# Substitutions in a minibinder against a fungal N-terminal domain-containing protein

The target was a fungal N-terminal domain-containing protein from Dothideomycetes, or possibly one domain of it.

Target sequence: MDPLSITVSVIAILDLTTKVFGYVNSVKYASKERRQCAMEMSSTLALLTELRYHLEDSSPNTPWFESVCALDGKDGPLGQYKAALKELEMKLEPPEGFKKAAKSLTWKLNKSESDSILSRIERLKSSIHIALELDNLYAPNLNYNASLMVFDG

Starting binder sequence: STLREELALILKLRRNFQEQFEEFLDDVDDDDDDDDDDDDEEYQFYMDIFRHFDNIIQKLRRRLRRLRQ

The predicted pose of the binder on its target:
């Protein structure tokens, strides 16, 4: 099989991020810890969305595309982030039959658990920032040329 | 999920935060003896969250427009 399809991995992690963010978003009157987690997830969601966009426009054999593949390496930031999201999902997902919790979800993470999850989120964010900076070094020239052309046939 | 499906989910998340923000504003108006520093932090949280969502939405809409061509 092809476990190296980074674009598929990024899309799956983006979908998981959106789902788990829904659970975090359902916790009302949350502590500063909940607000911090939501902020980090919203910025990560933005970065993942931008990364997906660039990956879908790129050829798989470019040096940039290969540098992004390293994020999905053994013990790399994508895998660590996915594990952190799974932990959040387990802590925040309503019990089966969901509707017996017609009330808001509660923040069920202690400080140590929250700090561990935030650390893995921040690691991924840093890695995506670097990858996008590398693409921007190439993309400005391409965007400049496209702007000068203006028309396509 | 498709980009269109992702946009719909992002818009739903933003709407939910907008409702929470409106509840926050109502609570601040009714409470004269709260800790003003925490209220400022919570207000800034909502502003930052909306900025992030609006950036995502703008990029997704721009991308979807390009794909239609």
């Amino acid at each position: 099989m092809d476990p190296l399809s980074i674009t598929v991995s990024v899309i799956a992690i983006l979908d998981l991020t959106t789902k788990v963010f829904g659970y975090v978003n359902s916790v009302k009157y949350a502590s500063k810890e909940r607000r911090q987690c939501a902020m980090e997830m919203s910025s990560t969601l933005a970065l993942l969305t931008e990364l997906r966009y660039h990956l879908e426009d790129s050829s798989p054999n470019t040096p940039w595309f290969e540098s992004v593949c390293a994020l999905d390496g053994k013990d790399g930031p994508l895998g660590q982030y996915k594990a952190a999201l799974k932990e959040l999902e387990m802590k925040l997902e309503p019990p089966e039959g969901f509707k017996k919790a017609a009330k808001s979800l509660t923040w069920k993470l202690n400080k140590s658990e929250s700090d561990s999850i935030l650390s893995r989120i921040e690691r991924l964010k840093s890695s995506i920032h670097i990858a996008l900076e590398l693409d921007n070094l190439y993309a400005p020239n391409l965007n400049y040329n496209a702007s000068l052309m203006v028309f396509d046939g | 999920s498709t980009l269109r499906e992702e946009l719909a989910l992002i818009l739903k998340l933003r709407r939910n935060f907008q409702e929470q923000f409106e509840e926050f504003l109502d609570d601040v108006d009714d409470d004269d003896d709260d800790d003003d520093d925490d209220d400022d932090e919570e207000y800034q949280f909502y502003m930052d969250i909306f900025r992030h969502f609006d950036n995502i939405i703008q990029k997704l809409r721009r991308r979807l427009r390009r794909l239609r061509q």

All structures and binding outcomes here are computer predictions, not measurements.

## Helix 1 and the middle of helix 2

The first variant changed binder L to E at position 3 and L to G at position 13, and was a much poorer predicted binder than the starting design, which remained the baseline. L3 had rested against target R52 and L13 against target F21. The variant had no reliable pose, perhaps because glycine leaves the aromatic ring uncovered and weakens helices.

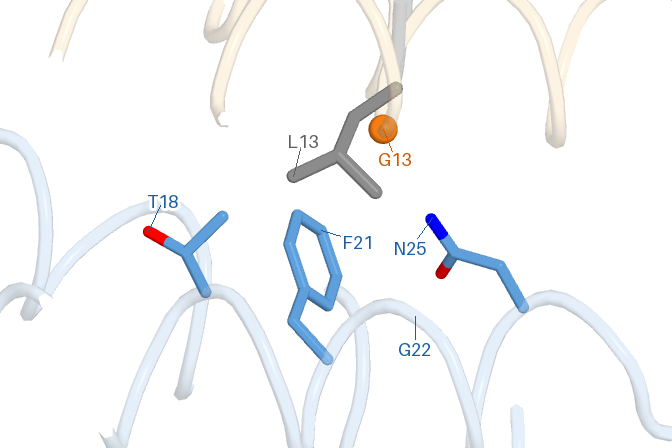
L to G at position 13, near target F21 and N25, with the old side chain gray, the new one orange and target residues blue. In every panel, a dashed line is a polar contact in that particular model; only those that persist from model to model count as bonds in the text.

Substituting I to T at position 56 and K to L at position 59 gave a better predicted binder, which became the baseline. The smaller T56 lay against target A46 and T49 instead of L45 and A46. Position 59 traded a salt bridge with target E50 for packing and a backbone hydrogen bond with target Y53. Leucine plausibly suited that ring, although neither substitution was tested alone.

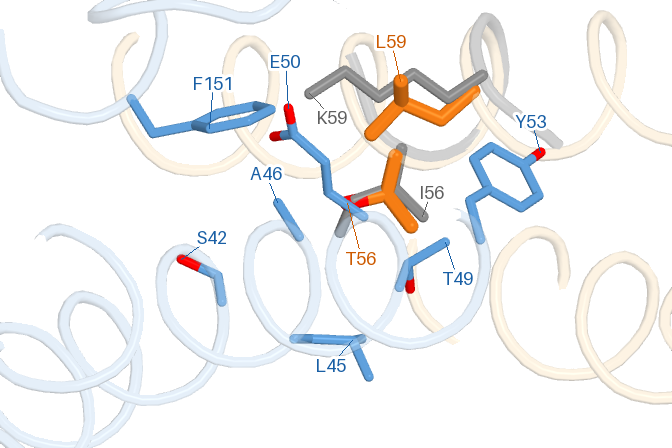
I to T at position 56 and K to L at position 59, with target L45, A46, T49, E50 and Y53.

E to K at position 41 with I to F at position 49 was expected to hurt greatly and was discarded. E41 had formed salt bridges with target K32 and R35, and I49 had touched target A38. No dependable pose emerged. Charge repulsion at 41 or crowding at 49 could have been responsible.

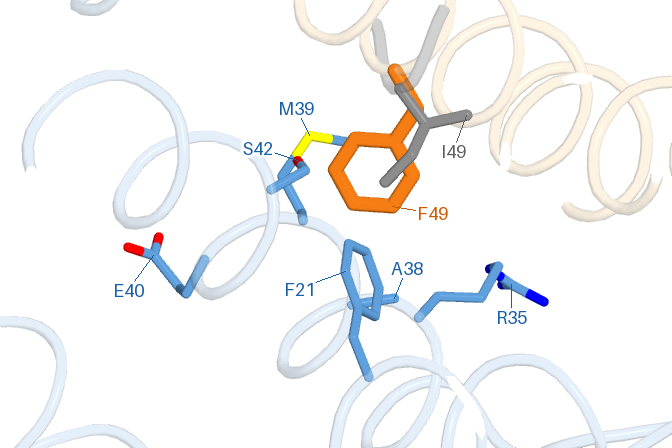
I to F at position 49, overlaid on the earlier pose, with target F21, A38, M39 and S42.

The next variant combined D to E at position 38, N to R at position 55 and L to T at position 60. It was a better predicted binder and replaced the baseline. R55 gained packing with target A46 and a salt bridge with E50, the acid that K59 had once paired with. T60 hydrogen-bonded to target Y53 but lost the leucine's contact with T49, while E38 gave up a salt bridge with target R35. The new charge pair may have contributed, but was not isolated.

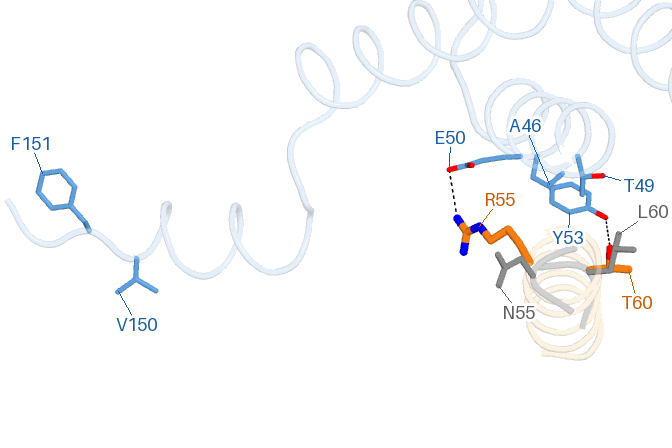
L to T at position 60 and N to R at position 55, with target A46, T49, E50 and Y53.

A much poorer predicted binder resulted from I to E at position 49 and L to Y at position 59, and the baseline stood. Y59 kept the leucine's contacts and added a hydrogen bond to target E50. E49 hydrogen-bonded to target S42 and the M39 backbone, but binder F17 lost its packing against target F21, N25 and A38. The added bonds may not have repaid the cost of placing a charge in a largely nonpolar site.

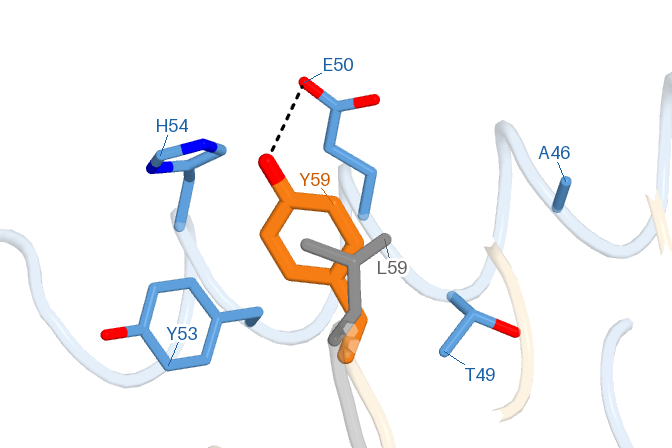
L to Y at position 59, with target T49, E50 and Y53.

## Around target F21, N25 and A38

F to Y at position 17 and T to F at position 56 left predicted binding about the same and were not adopted. Y17 exchanged packing against target F21 and A38 for hydrogen bonds with N25 and R34, as binder Q20 lost its bonds to those two residues. The tyrosine thus seemed to take over an existing role. F56 still lay against target L45 and T49.

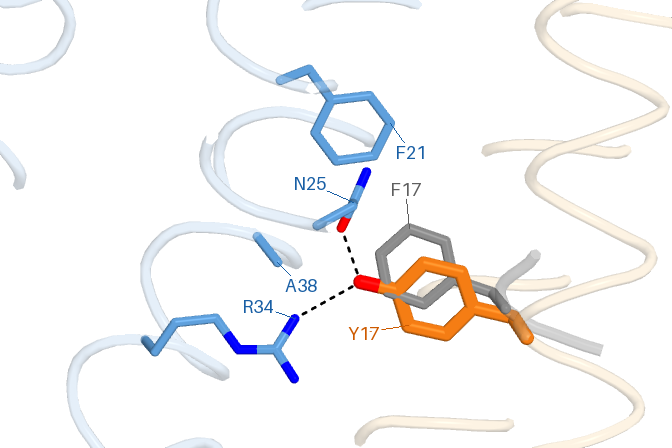
F to Y at position 17, with target F21, N25, R34 and A38.

Together, L to K at position 13, F to Q at position 17 and R to E at position 63 were expected to hurt severely, so none was kept. The variant could not be placed reliably. Two nonpolar partners of target F21 had become polar, and an acid had replaced the arginine paired with target E56 and D57. Any of these changes could have been costly.

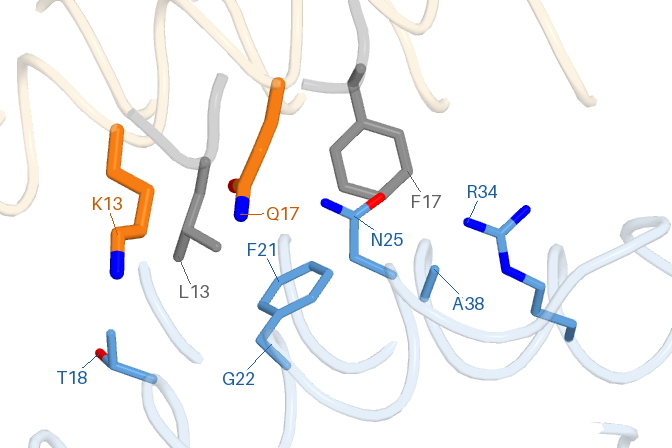
F to Q at position 17 and L to K at position 13, overlaid on the earlier pose, with target F21, N25 and A38.

The baseline also stayed after L to F at position 9, Q to Y at position 20 and L to I at position 59, which made a far poorer predicted binder. F9 and I59 retained their predecessors' partners, whereas Y20 only grazed the target and lost the hydrogen bonds to its N25 and R34. Some packing disappeared elsewhere, but the contacts did not fully explain so large a decline.

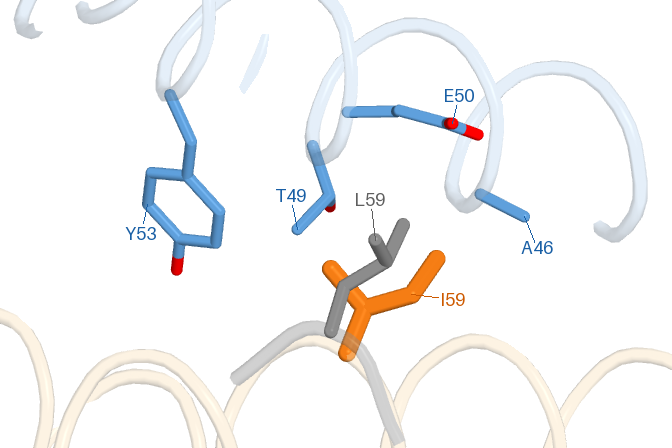
L to I at position 59, with target T49, E50 and Y53.

Substituting E to Q at position 41, D to I at position 48 and I to Y at position 49 was expected to hurt badly. The variant had no trustworthy pose and was dropped. E41 had by then no steady contact, D48 had touched target M39, and I49 had fitted against target A38 and S42. This second aromatic at 49 again suggested limited room, without proving it.

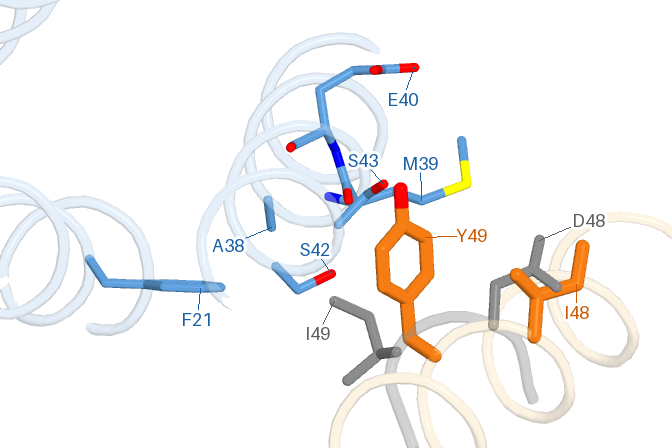
I to Y at position 49 and D to I at position 48, overlaid on the earlier pose, with target A38, M39 and S42.

## Around target R52 and Y53

F to Y at position 17, L to F at position 59 and R to F at position 63 gave a comparable predicted binder, leaving the baseline in place. Y17 again took over the hydrogen bonds of binder Q20. F59 kept contact with target E50 and Y53. F63 gave up the salt bridges to target E56 and D57 but lay against R52, Y53 and E56, suggesting that packing could stand in for charge pairing.

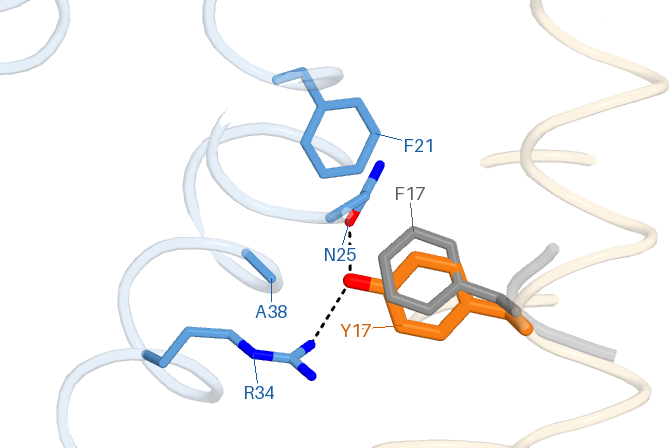
F to Y at position 17, with target F21, N25, R34 and A38.

R to N at position 55 with R to M at position 63 was expected neither to help nor to hurt, and was not retained. N55 made no steady contact, forfeiting the salt bridge with target E50. M63 lost the arginine's salt bridges but packed against target R52 and Y53. A loss at one position might have offset a gain at the other.

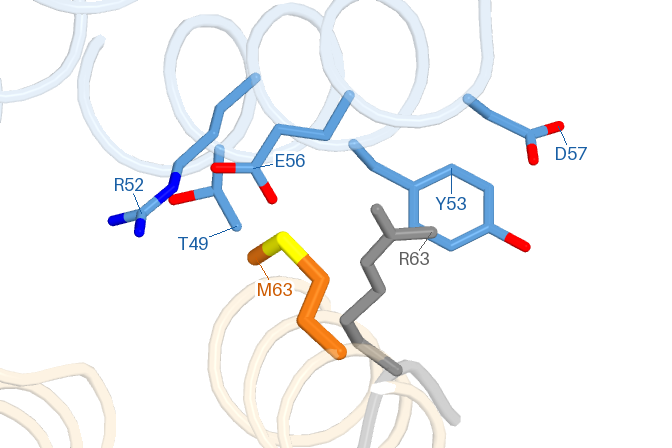
R to M at position 63, with target R52, Y53, E56 and D57.

Pairing L to I at position 9 with R to M at position 63 produced a better predicted binder, and both entered the baseline. I9 touched target T18, as leucine had. M63 again lay against target R52 and Y53, where a flexible nonpolar chain could suit the arginine stem and aromatic ring. Binder R55 kept its salt bridge, and binder F53 gained contact with target L45. The credit could not be divided between the substitutions.

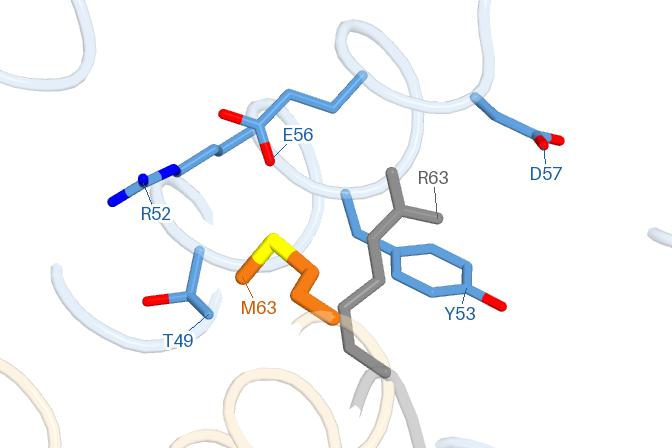
R to M at position 63, with target T49, R52 and Y53.

Predicted binding was essentially unchanged by I to V at position 49 and M to R at position 63, so the baseline held. V49 touched target M39 and S42 instead of A38 and M39, indicating that a smaller branched residue could fit. R63 recovered the salt bridges with target E56 and D57, which cautioned against attributing the preceding gain to methionine alone.

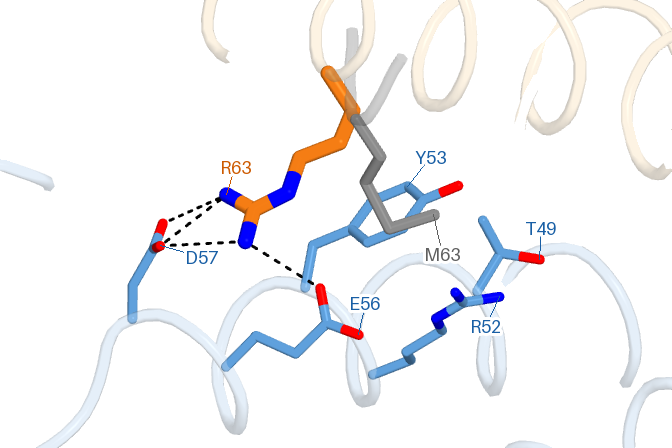
M to R at position 63, with target R52, Y53, E56 and D57.

## The target's C-terminal segment and aromatic contacts

D to R at position 48 and R to W at position 55 yielded an equivalent predicted binder and were set aside. R48 still touched target M39 and also reached G153. W55 replaced the salt bridge to target E50 with a hydrogen bond and packed against A146 and V150 instead of M149. These gains may have been balanced by losses elsewhere, including the contact of binder F17 with target F21.

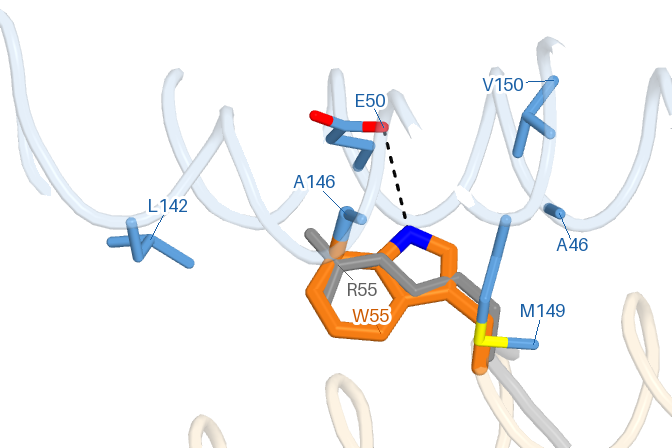
R to W at position 55, with target E50, A146, M149 and V150.

L to V at position 13 with F to Q at position 17 was expected to hurt greatly and was rejected. Both original residues had covered target F21 and N25, and no credible pose remained. Valine is shorter and less favorable in helices, and glutamine lacks a ring, so reduced nonpolar coverage was a plausible cause.

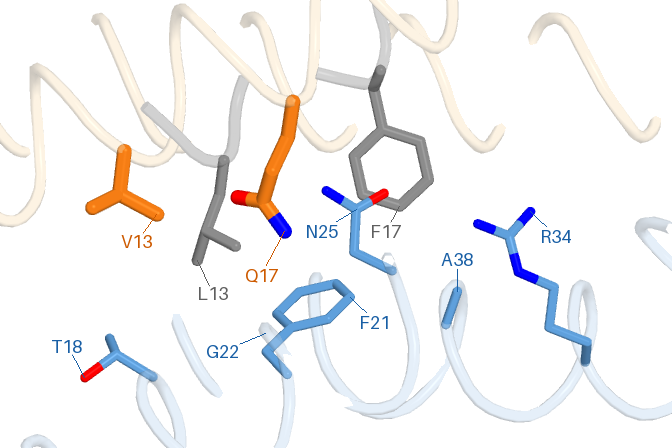
F to Q at position 17 and L to V at position 13, overlaid on the earlier pose, with target F21 and N25.

S to E at position 1, F to L at position 53 and L to A at position 59 made a poorer predicted binder, and the baseline was kept. E1 lost the serine's hydrogen bonds with target D15, a like-charged residue. L53 scarcely reached target F21 and L45, and A59 only brushed target T49, losing E50 and Y53. The smaller side chains probably left these surfaces underpacked.

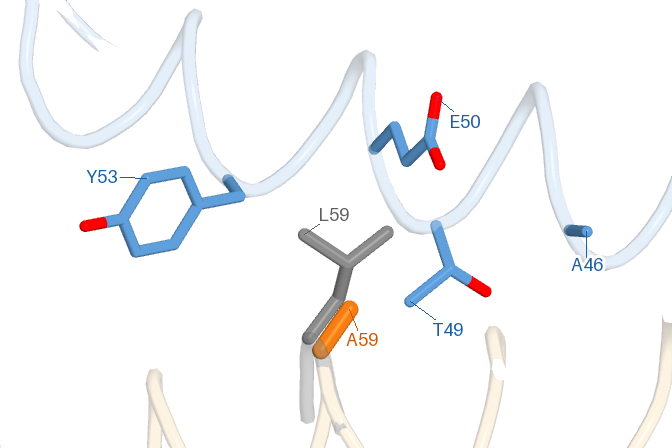
L to A at position 59, with target T49, E50 and Y53.

## The final design and the target's preferences

The best design was a far better predicted binder than the start, with a confidently modelled interface. It carried I9, E38, R55, T56, L59, T60 and M63.

Final binder sequence: STLREELAIILKLRRNFQEQFEEFLDDVDDDDDDDDDEDDEEYQFYMDIFRHFDRTIQLTRRMLRRLRQ

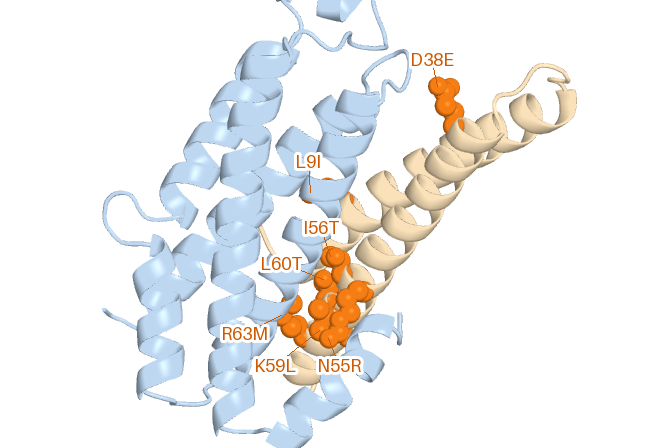
The final complex, with the target pale blue, the binder pale orange and side chains that differ from the start as orange spheres.

The predictions favored nonpolar coverage of target F21 by binder L13, F17 and F53, with tyrosine tolerated at 17. Beside target A38 and M39, they favored a compact branched residue at 49, either isoleucine or valine, next to binder F45. Around target Y53, they favored leucine at 59, tolerated phenylalanine there, and accepted methionine, arginine or phenylalanine at 63.

Polar contacts in the favored design linked binder S1 to target D15, Q20 to target N25 and R34, E42 to target R35, H52 to target S42, and R55 to target E50, although position 55 tolerated other residues.

The predictions argued against shortening or charging position 13, placing glutamine at 17, putting an aromatic or acidic residue at 49, and shrinking 53 and 59 together. Because every variant carried several substitutions, these preferences remain inferences from combinations.